The target is the leucine-responsive regulatory protein from Alphaproteobacteria.

Target sequence: MAAKLDELDLRLLGELQQNNQLSMAELAERVNSSPATCIRRVRRLREEKVIIADVSIIDPAALGRTMTVIVEVNIERERADLIELFKKSVLKCDQISHCYYVTGDADFVLFVHVADMEEYDEIISRLFHDNGNIKQFKTLVAIRRVKNSTRFPIRRFVDS

Starting minibinder: SREEIEALKRLSIKIFLEAYDEYQAIAANPNRSAADEKRLDELHAKLKIQLALAHKYFMMLQQ

Every structure and outcome here comes from prediction, and no affinity has been measured.

We begin with the binder mutant p.Phe16Ile + p.Tyr23Gln, which scores far below the starting design, our baseline. In the baseline, Phe16 rests against the target's Met67, Met117 and Val141, and Tyr23 against its Ile143. The mutant cannot be placed on the target with confidence, so we have no new contacts to inspect. Giving up both rings probably uncovers hydrophobic surface, though we cannot say which replacement matters more.

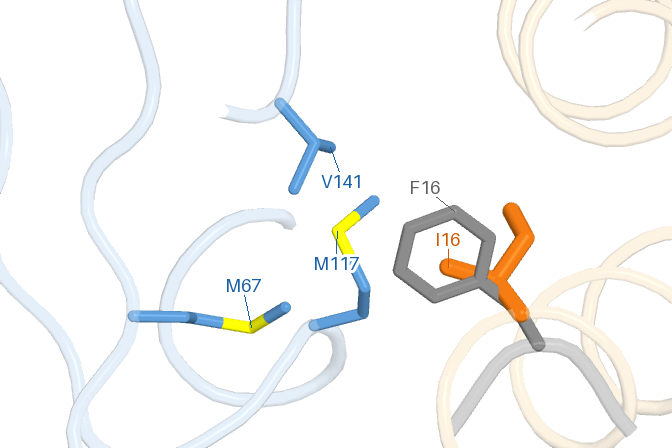
Here is p.Phe16Ile beside target Met67, Met117 and Val141, with the old side chain gray, the new one orange and target residues blue. In every panel, a dashed line is a polar contact in that particular model; the description keeps to bonds found in a majority of the models.

The mutant p.Leu40Ile + p.Phe58His scores below the baseline. Leu40 only grazes target Arg144, whereas Phe58 lies on a patch formed by the target's Ile124, Ser125, Phe128 and Phe137. No reliable arrangement emerges for the mutant. The likelier cause is histidine, a smaller, more polar ring facing a largely oily surface.

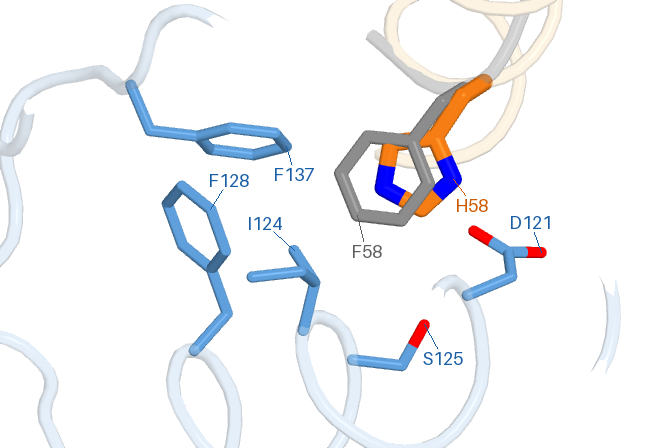
The replacement p.Phe58His is shown among target Ile124, Ser125, Phe128 and Phe137.

With p.Phe16Leu + p.Phe58Lys, the design scores below the baseline, and its placement is uncertain. Leucine offers the target's Met67 and Met117 less surface than phenylalanine, while lysine brings a charge toward its Phe128 and Phe137. Either could account for the drop.

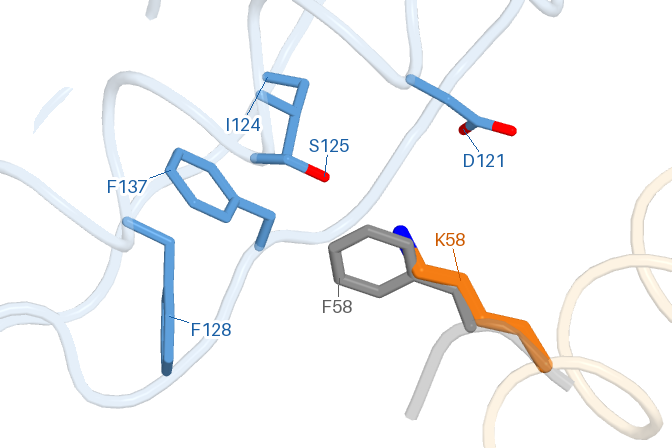
This view shows p.Phe58Lys with target Asp121, Ile124, Phe128 and Phe137.

Next, p.Arg10Gln + p.Arg32Ser scores about level with the baseline, which we keep. Arg10 skims target Glu118, and Arg32 sits near the similarly charged target Arg144. Neither new residue holds a contact. Elsewhere, binder Phe58 picks up target Asp121, and binder Tyr20 lets go of target Ile143. Removing an apparent repulsion brings no net benefit in this combination.

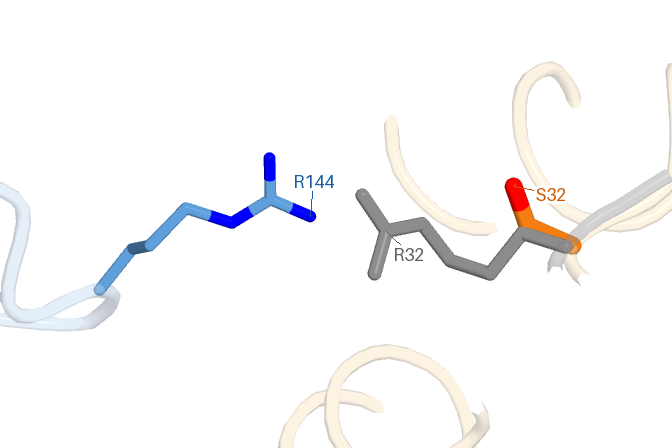
We see p.Arg32Ser near target Arg144.

The pair p.Tyr20Glu + p.Phe58Tyr scores far below the baseline. Tyr20 spreads across the target's Arg65, Met67, Val141 and Ile143 and hydrogen bonds to the backbone of its Thr66. The mutant yields no trustworthy complex. Glutamate presumably cannot supply that broad packing, and the added hydroxyl at binder position 58 may be awkward to bury.

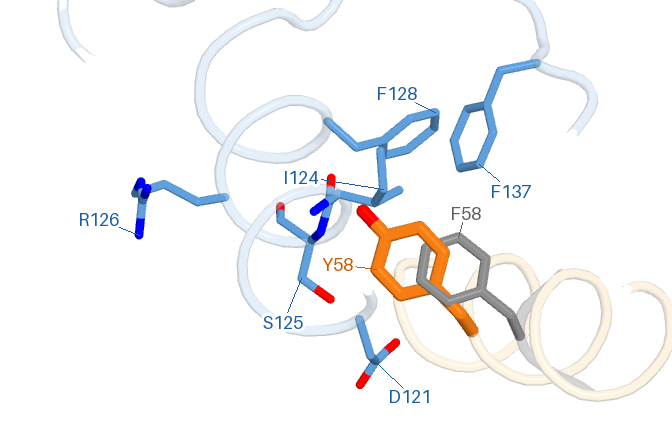
Target Ile124, Ser125, Phe128 and Phe137 are drawn around p.Phe58Tyr.

Now take p.Gln24Leu + p.Leu40Ala + p.His55Asn, which scores below the baseline. Originally, Gln24 hydrogen bonds to the backbone of target Ile143, Leu40 brushes target Arg144, and His55 leans on target Phe137. The new contacts are too uncertain to read. A leucine side chain cannot form that hydrogen bond, and the other replacements shrink their side chains, so several small losses may add up.

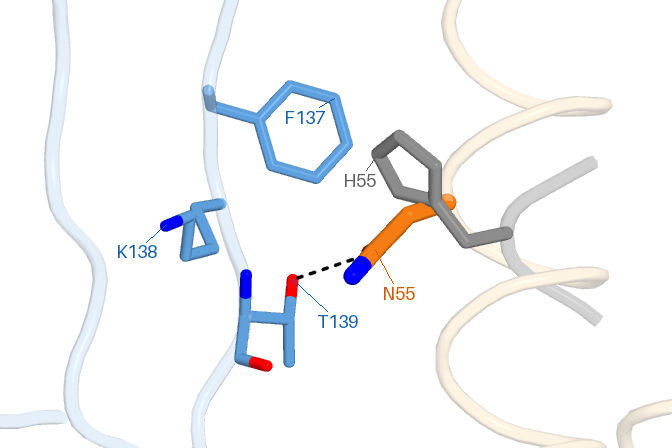
Here p.His55Asn appears alongside target Phe137, Lys138 and Thr139.

The mutant p.Tyr20Trp + p.His55Phe scores below the baseline and finds no convincing fit. Tryptophan may be the wrong shape for the space Tyr20 occupies between target Met67 and Ile143. Phenylalanine, meanwhile, removes the polar atoms of His55 beside target Phe137. Simply keeping rings at both positions is not enough.

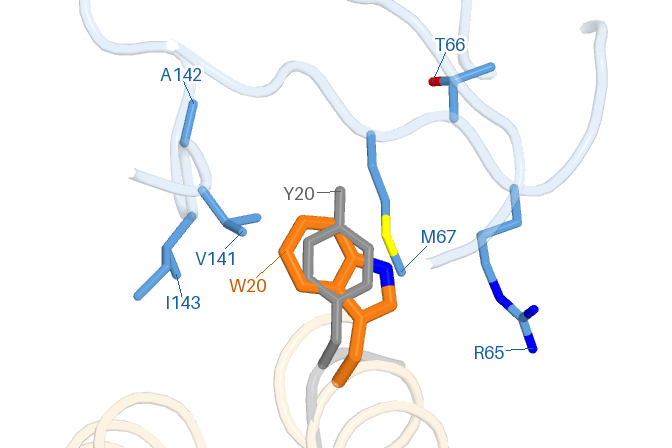
The replacement p.Tyr20Trp is drawn with target Arg65, Thr66, Met67, Val141 and Ile143.

With p.Lys9Arg + p.Phe16Leu + p.Leu40Gln, the binder scores below the baseline. Lys9 forms a salt bridge with target Asp121, and arginine preserves the charge, while Leu40 has little contact to lose. Suspicion therefore falls on removing the Phe16 ring from the target's methionines, although there is no dependable structure to check this against.

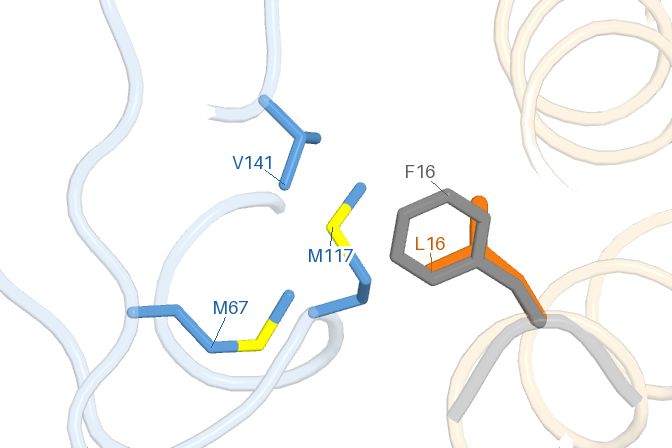
This close-up shows p.Phe16Leu with target Met67, Met117 and Val141.

The combination p.Tyr23Ala + p.Leu51Phe scores below the baseline. Alanine removes the ring that covers target Ile143, and phenylalanine adds bulk where Leu51 meets target Thr139 and Val141. We might imagine a gap at one site and crowding at the other, but the mutant's position on the target is unresolved.

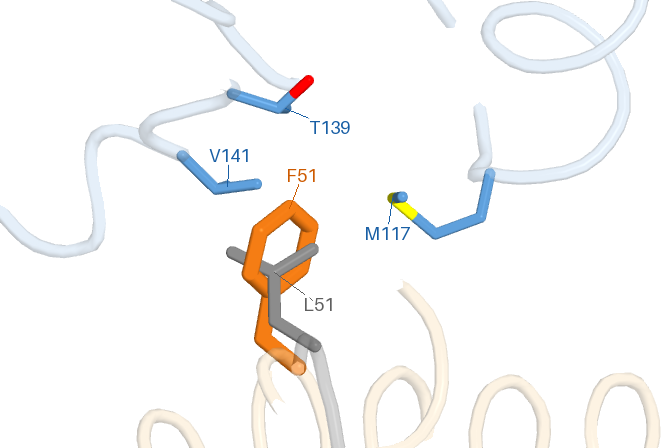
We see p.Leu51Phe beside target Met117, Thr139 and Val141.

For p.Ile13Thr + p.Leu40Ile + p.Gln62Tyr, the score is essentially unchanged, and the baseline stays. Thr13 touches target Met117 as isoleucine does, Ile40 still grazes target Arg144, and position 62 trades a glancing contact with target Phe128 for one with Ser125. Binder Phe58 exchanges target Phe128 for Asp121, and binder Tyr20 loses target Ile143. Since p.Leu40Ile is tolerated here, histidine at 58 looks more responsible for their earlier joint drop.

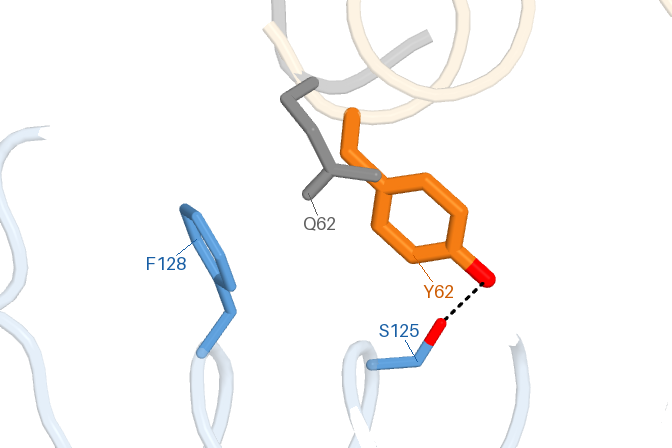
Target Ser125 and Phe128 are shown with p.Gln62Tyr.

The mutant p.Leu51Asn + p.Ala54Trp + p.His55Gln scores far above the baseline, and all three replacements carry forward. Ala54 makes no lasting contact, but Trp54 reaches the target's Met117, Tyr120, Asp121, Phe137 and Thr139, and hydrogen bonds to that aspartate. Asn51 exchanges leucine's packing for a hydrogen bond to the backbone of target Thr139. Gln55 stays against target Phe137 and bonds to its backbone, while binder Ile13 gains target Glu118 and Asp121.

A plausible reading is that the large ring fills vacant space between a target helix and strand, while the amides satisfy the strand's backbone. This mutant alone cannot divide the credit.

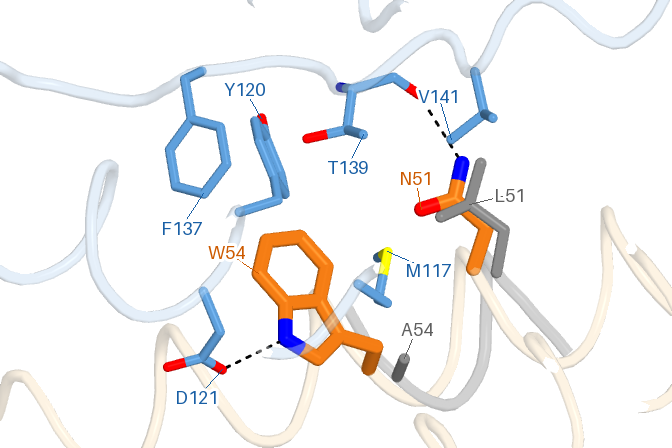
Here are p.Ala54Trp + p.Leu51Asn with target Met117, Tyr120, Asp121, Phe137, Thr139 and Val141.

Against this new baseline, p.Asp21Gln + p.Asn51Leu scores about the same and is not kept. Asp21's salt bridge with target Arg65 fades to a light touch, and binder Leu17 and Tyr20 also lose that arginine. Leu51 gives up the backbone hydrogen bond but packs against target Met117, Thr139 and Val141. Unless the effects cancel, neither the salt bridge nor Asn51 is essential, which points toward positions 54 and 55 for the preceding gain.

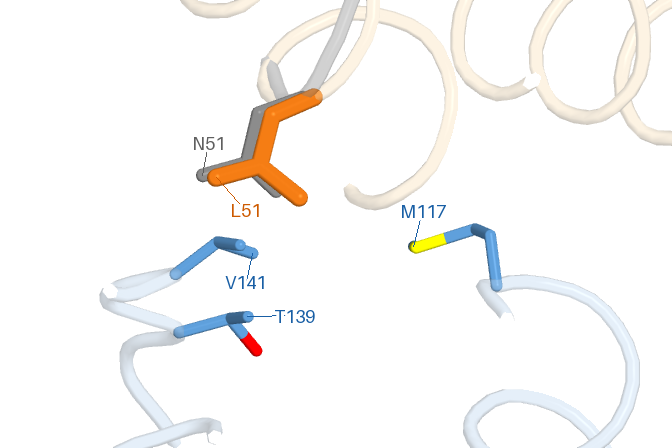
The replacement p.Asn51Leu appears beside target Met117, Thr139 and Val141.

Next, p.Ala7Glu + p.Leu17Asp scores above the baseline and takes its place. Position 7 has no stable contact before or after. Leu17 lies against target Arg65 and Asp116, whereas Asp17 meets target Asp116 and Met117 and hydrogen bonds to the backbone of Met117 and Glu118. Those residues begin a target helix, where exposed backbone NH groups welcome a carboxylate. Such capping may outweigh the nearby negative charge of Asp116, though Glu7 could contribute indirectly. Binder Trp54 also shifts its packing from target Asp121 to Ile124, and binder Tyr20 leaves target Arg65.

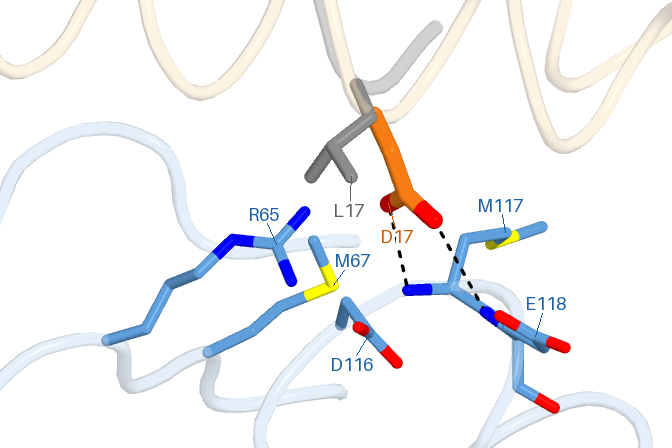
This view shows p.Leu17Asp with target Arg65, Asp116, Met117 and Glu118.

With p.Asp17Asn + p.Ile49Lys + p.Trp54Ala, the design scores below the updated baseline. Asn17 keeps the backbone bond to target Met117 but loses the one to Glu118. Ala54 surrenders all of tryptophan's contacts, and position 49 engages the target in neither form. Binder Asn51 and Gln55 gain contacts with target Thr139, apparently too little to offset the missing ring and reduced capping.

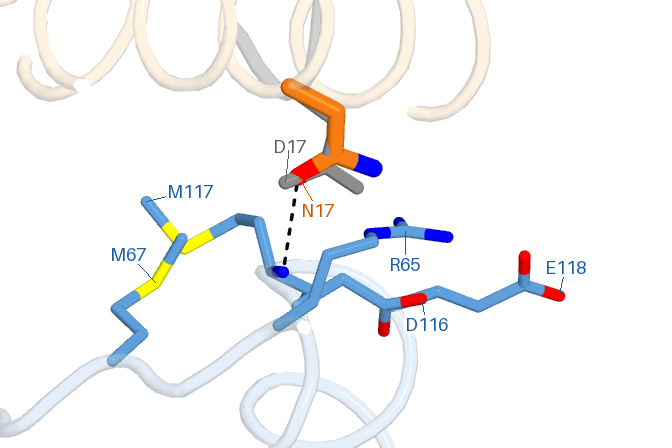
We see p.Asp17Asn near target Asp116, Met117 and Glu118.

The pair p.Asp17Gln + p.Trp54Ala scores below the baseline. Gln17 lies along target Arg65 and Asp116 and bonds to the backbone of target Met117, but no longer to Glu118. Ala54 again falls short of the target. So a drop occurs without Lys49, although we still cannot separate position 17 from 54.

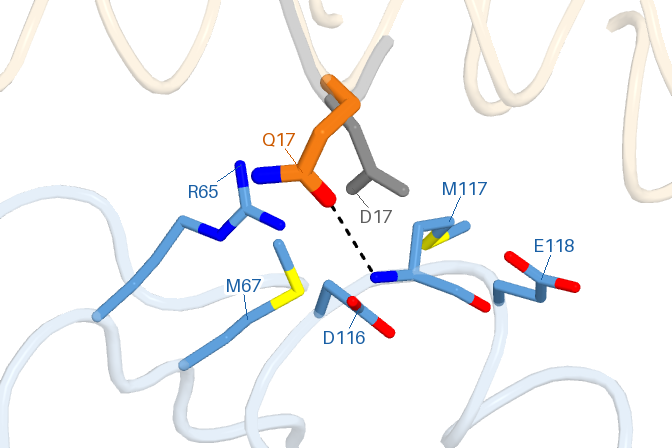
Target Arg65, Asp116, Met117 and Glu118 are drawn around p.Asp17Gln.

Now consider p.Asp17Phe + p.Tyr23Asp + p.Trp54Arg, which scores far below the baseline. Phe17 touches target Arg65 and Asp116 but cannot cap the helix. Asp23 forms a salt bridge with target Arg144 while abandoning Ile143. Arg54 forms one with target Asp121, keeps Met117 and Tyr120, and hydrogen bonds to Thr139, but misses Ile124 and Phe137. Binder Tyr20 also loses target Val141 and Ile143. New charge pairs seem a poor exchange for hydrophobic packing and backbone bonds.

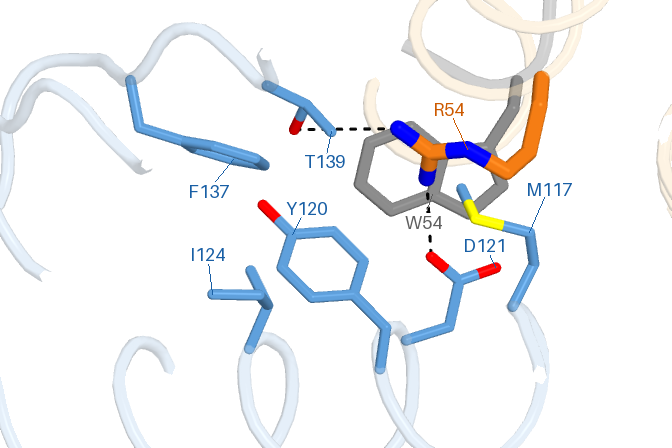
Here p.Trp54Arg is shown among target Met117, Tyr120, Asp121, Ile124, Phe137 and Thr139.

The mutant p.Tyr20Phe + p.Trp54Tyr scores roughly even with the baseline, which stands. Phe20 retains target Met67, Val141 and Ile143 without the bond to Thr66, suggesting that the ring matters more than its hydroxyl. Tyr54 loses target Ile124 and Thr139, yet still covers Met117, Tyr120 and Phe137 and hydrogen bonds to Asp121. Another aromatic donor can apparently do tryptophan's job.

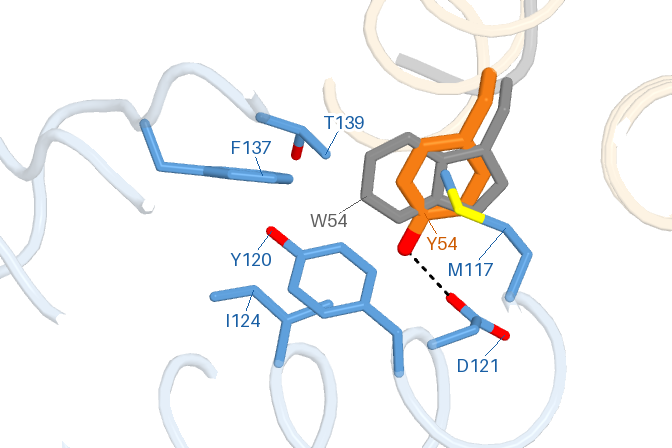
The replacement p.Trp54Tyr appears with target Met117, Tyr120, Asp121 and Phe137.

With p.Lys9Gln + p.Phe16Leu + p.Asp21Ala, the binder scores below the baseline. Gln9 reduces the salt bridge with target Asp121 to a hydrogen bond, and Ala21 loses target Arg65 entirely. Leu16 holds target Met117 but no longer reaches Met67 or Val141. Every mutant lacking Phe16 has dropped, which suggests that its ring matters, though it never changes alone and the lost salt bridges may count here too.

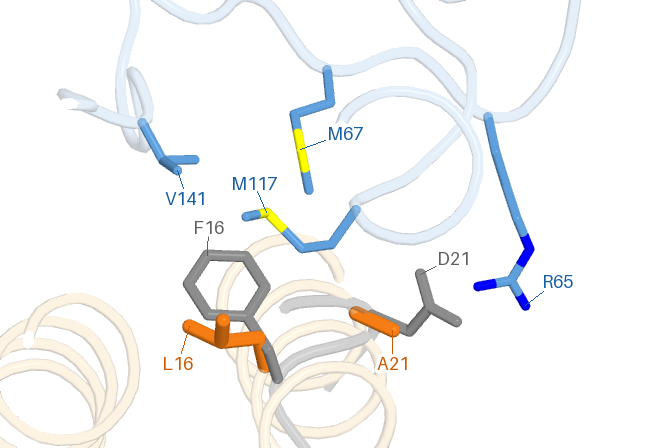
This close-up shows p.Phe16Leu + p.Asp21Ala with target Arg65, Met67, Met117 and Val141.

The best design overall thus carries p.Ala7Glu + p.Leu17Asp + p.Leu51Asn + p.Ala54Trp + p.His55Gln. It scores far above the start, with a confidently predicted interface.

Final sequence: SREEIEELKRLSIKIFDEAYDEYQAIAANPNRSAADEKRLDELHAKLKIQNALWQKYFMMLQQ

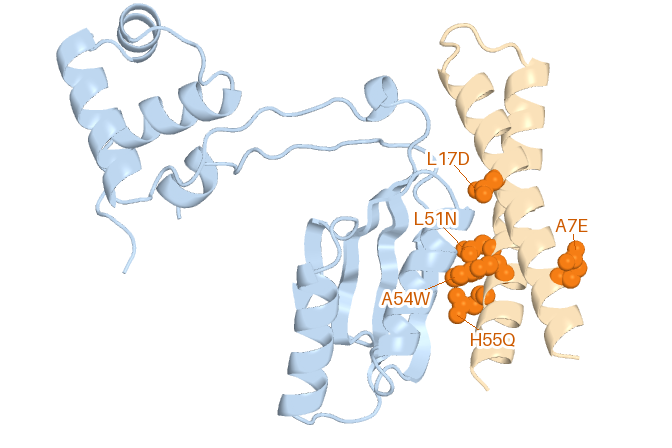
The whole final complex shows the target in pale blue and the binder in pale orange, with side chains that differ from the start as orange spheres.

So what does this target want? The predictions favor aromatic rings on both binder helices. On the first, Phe16 and a tyrosine or phenylalanine at 20 cover target Met67 and Val141, while Tyr23 covers target Ile143. On the second, Phe58 meets target Ile124, Phe128 and Phe137, and a tryptophan or tyrosine at 54 spans helix and strand while bonding to target Asp121.

Around those rings, the predictions favor polar side chains that reach the target's backbone: aspartate at binder position 17 for the start of the helix, and glutamine at 55 for the strand. Binder position 51 accepts asparagine or leucine, and Lys9 is probably worth keeping opposite target Asp121.

What they disfavor, always judging from combined replacements, is shrinking Phe16, putting glutamate or tryptophan at 20, removing the ring at 23 or 54, or making 58 more polar. Above all, we should not expect an extra salt bridge to repay the loss of a well-packed ring.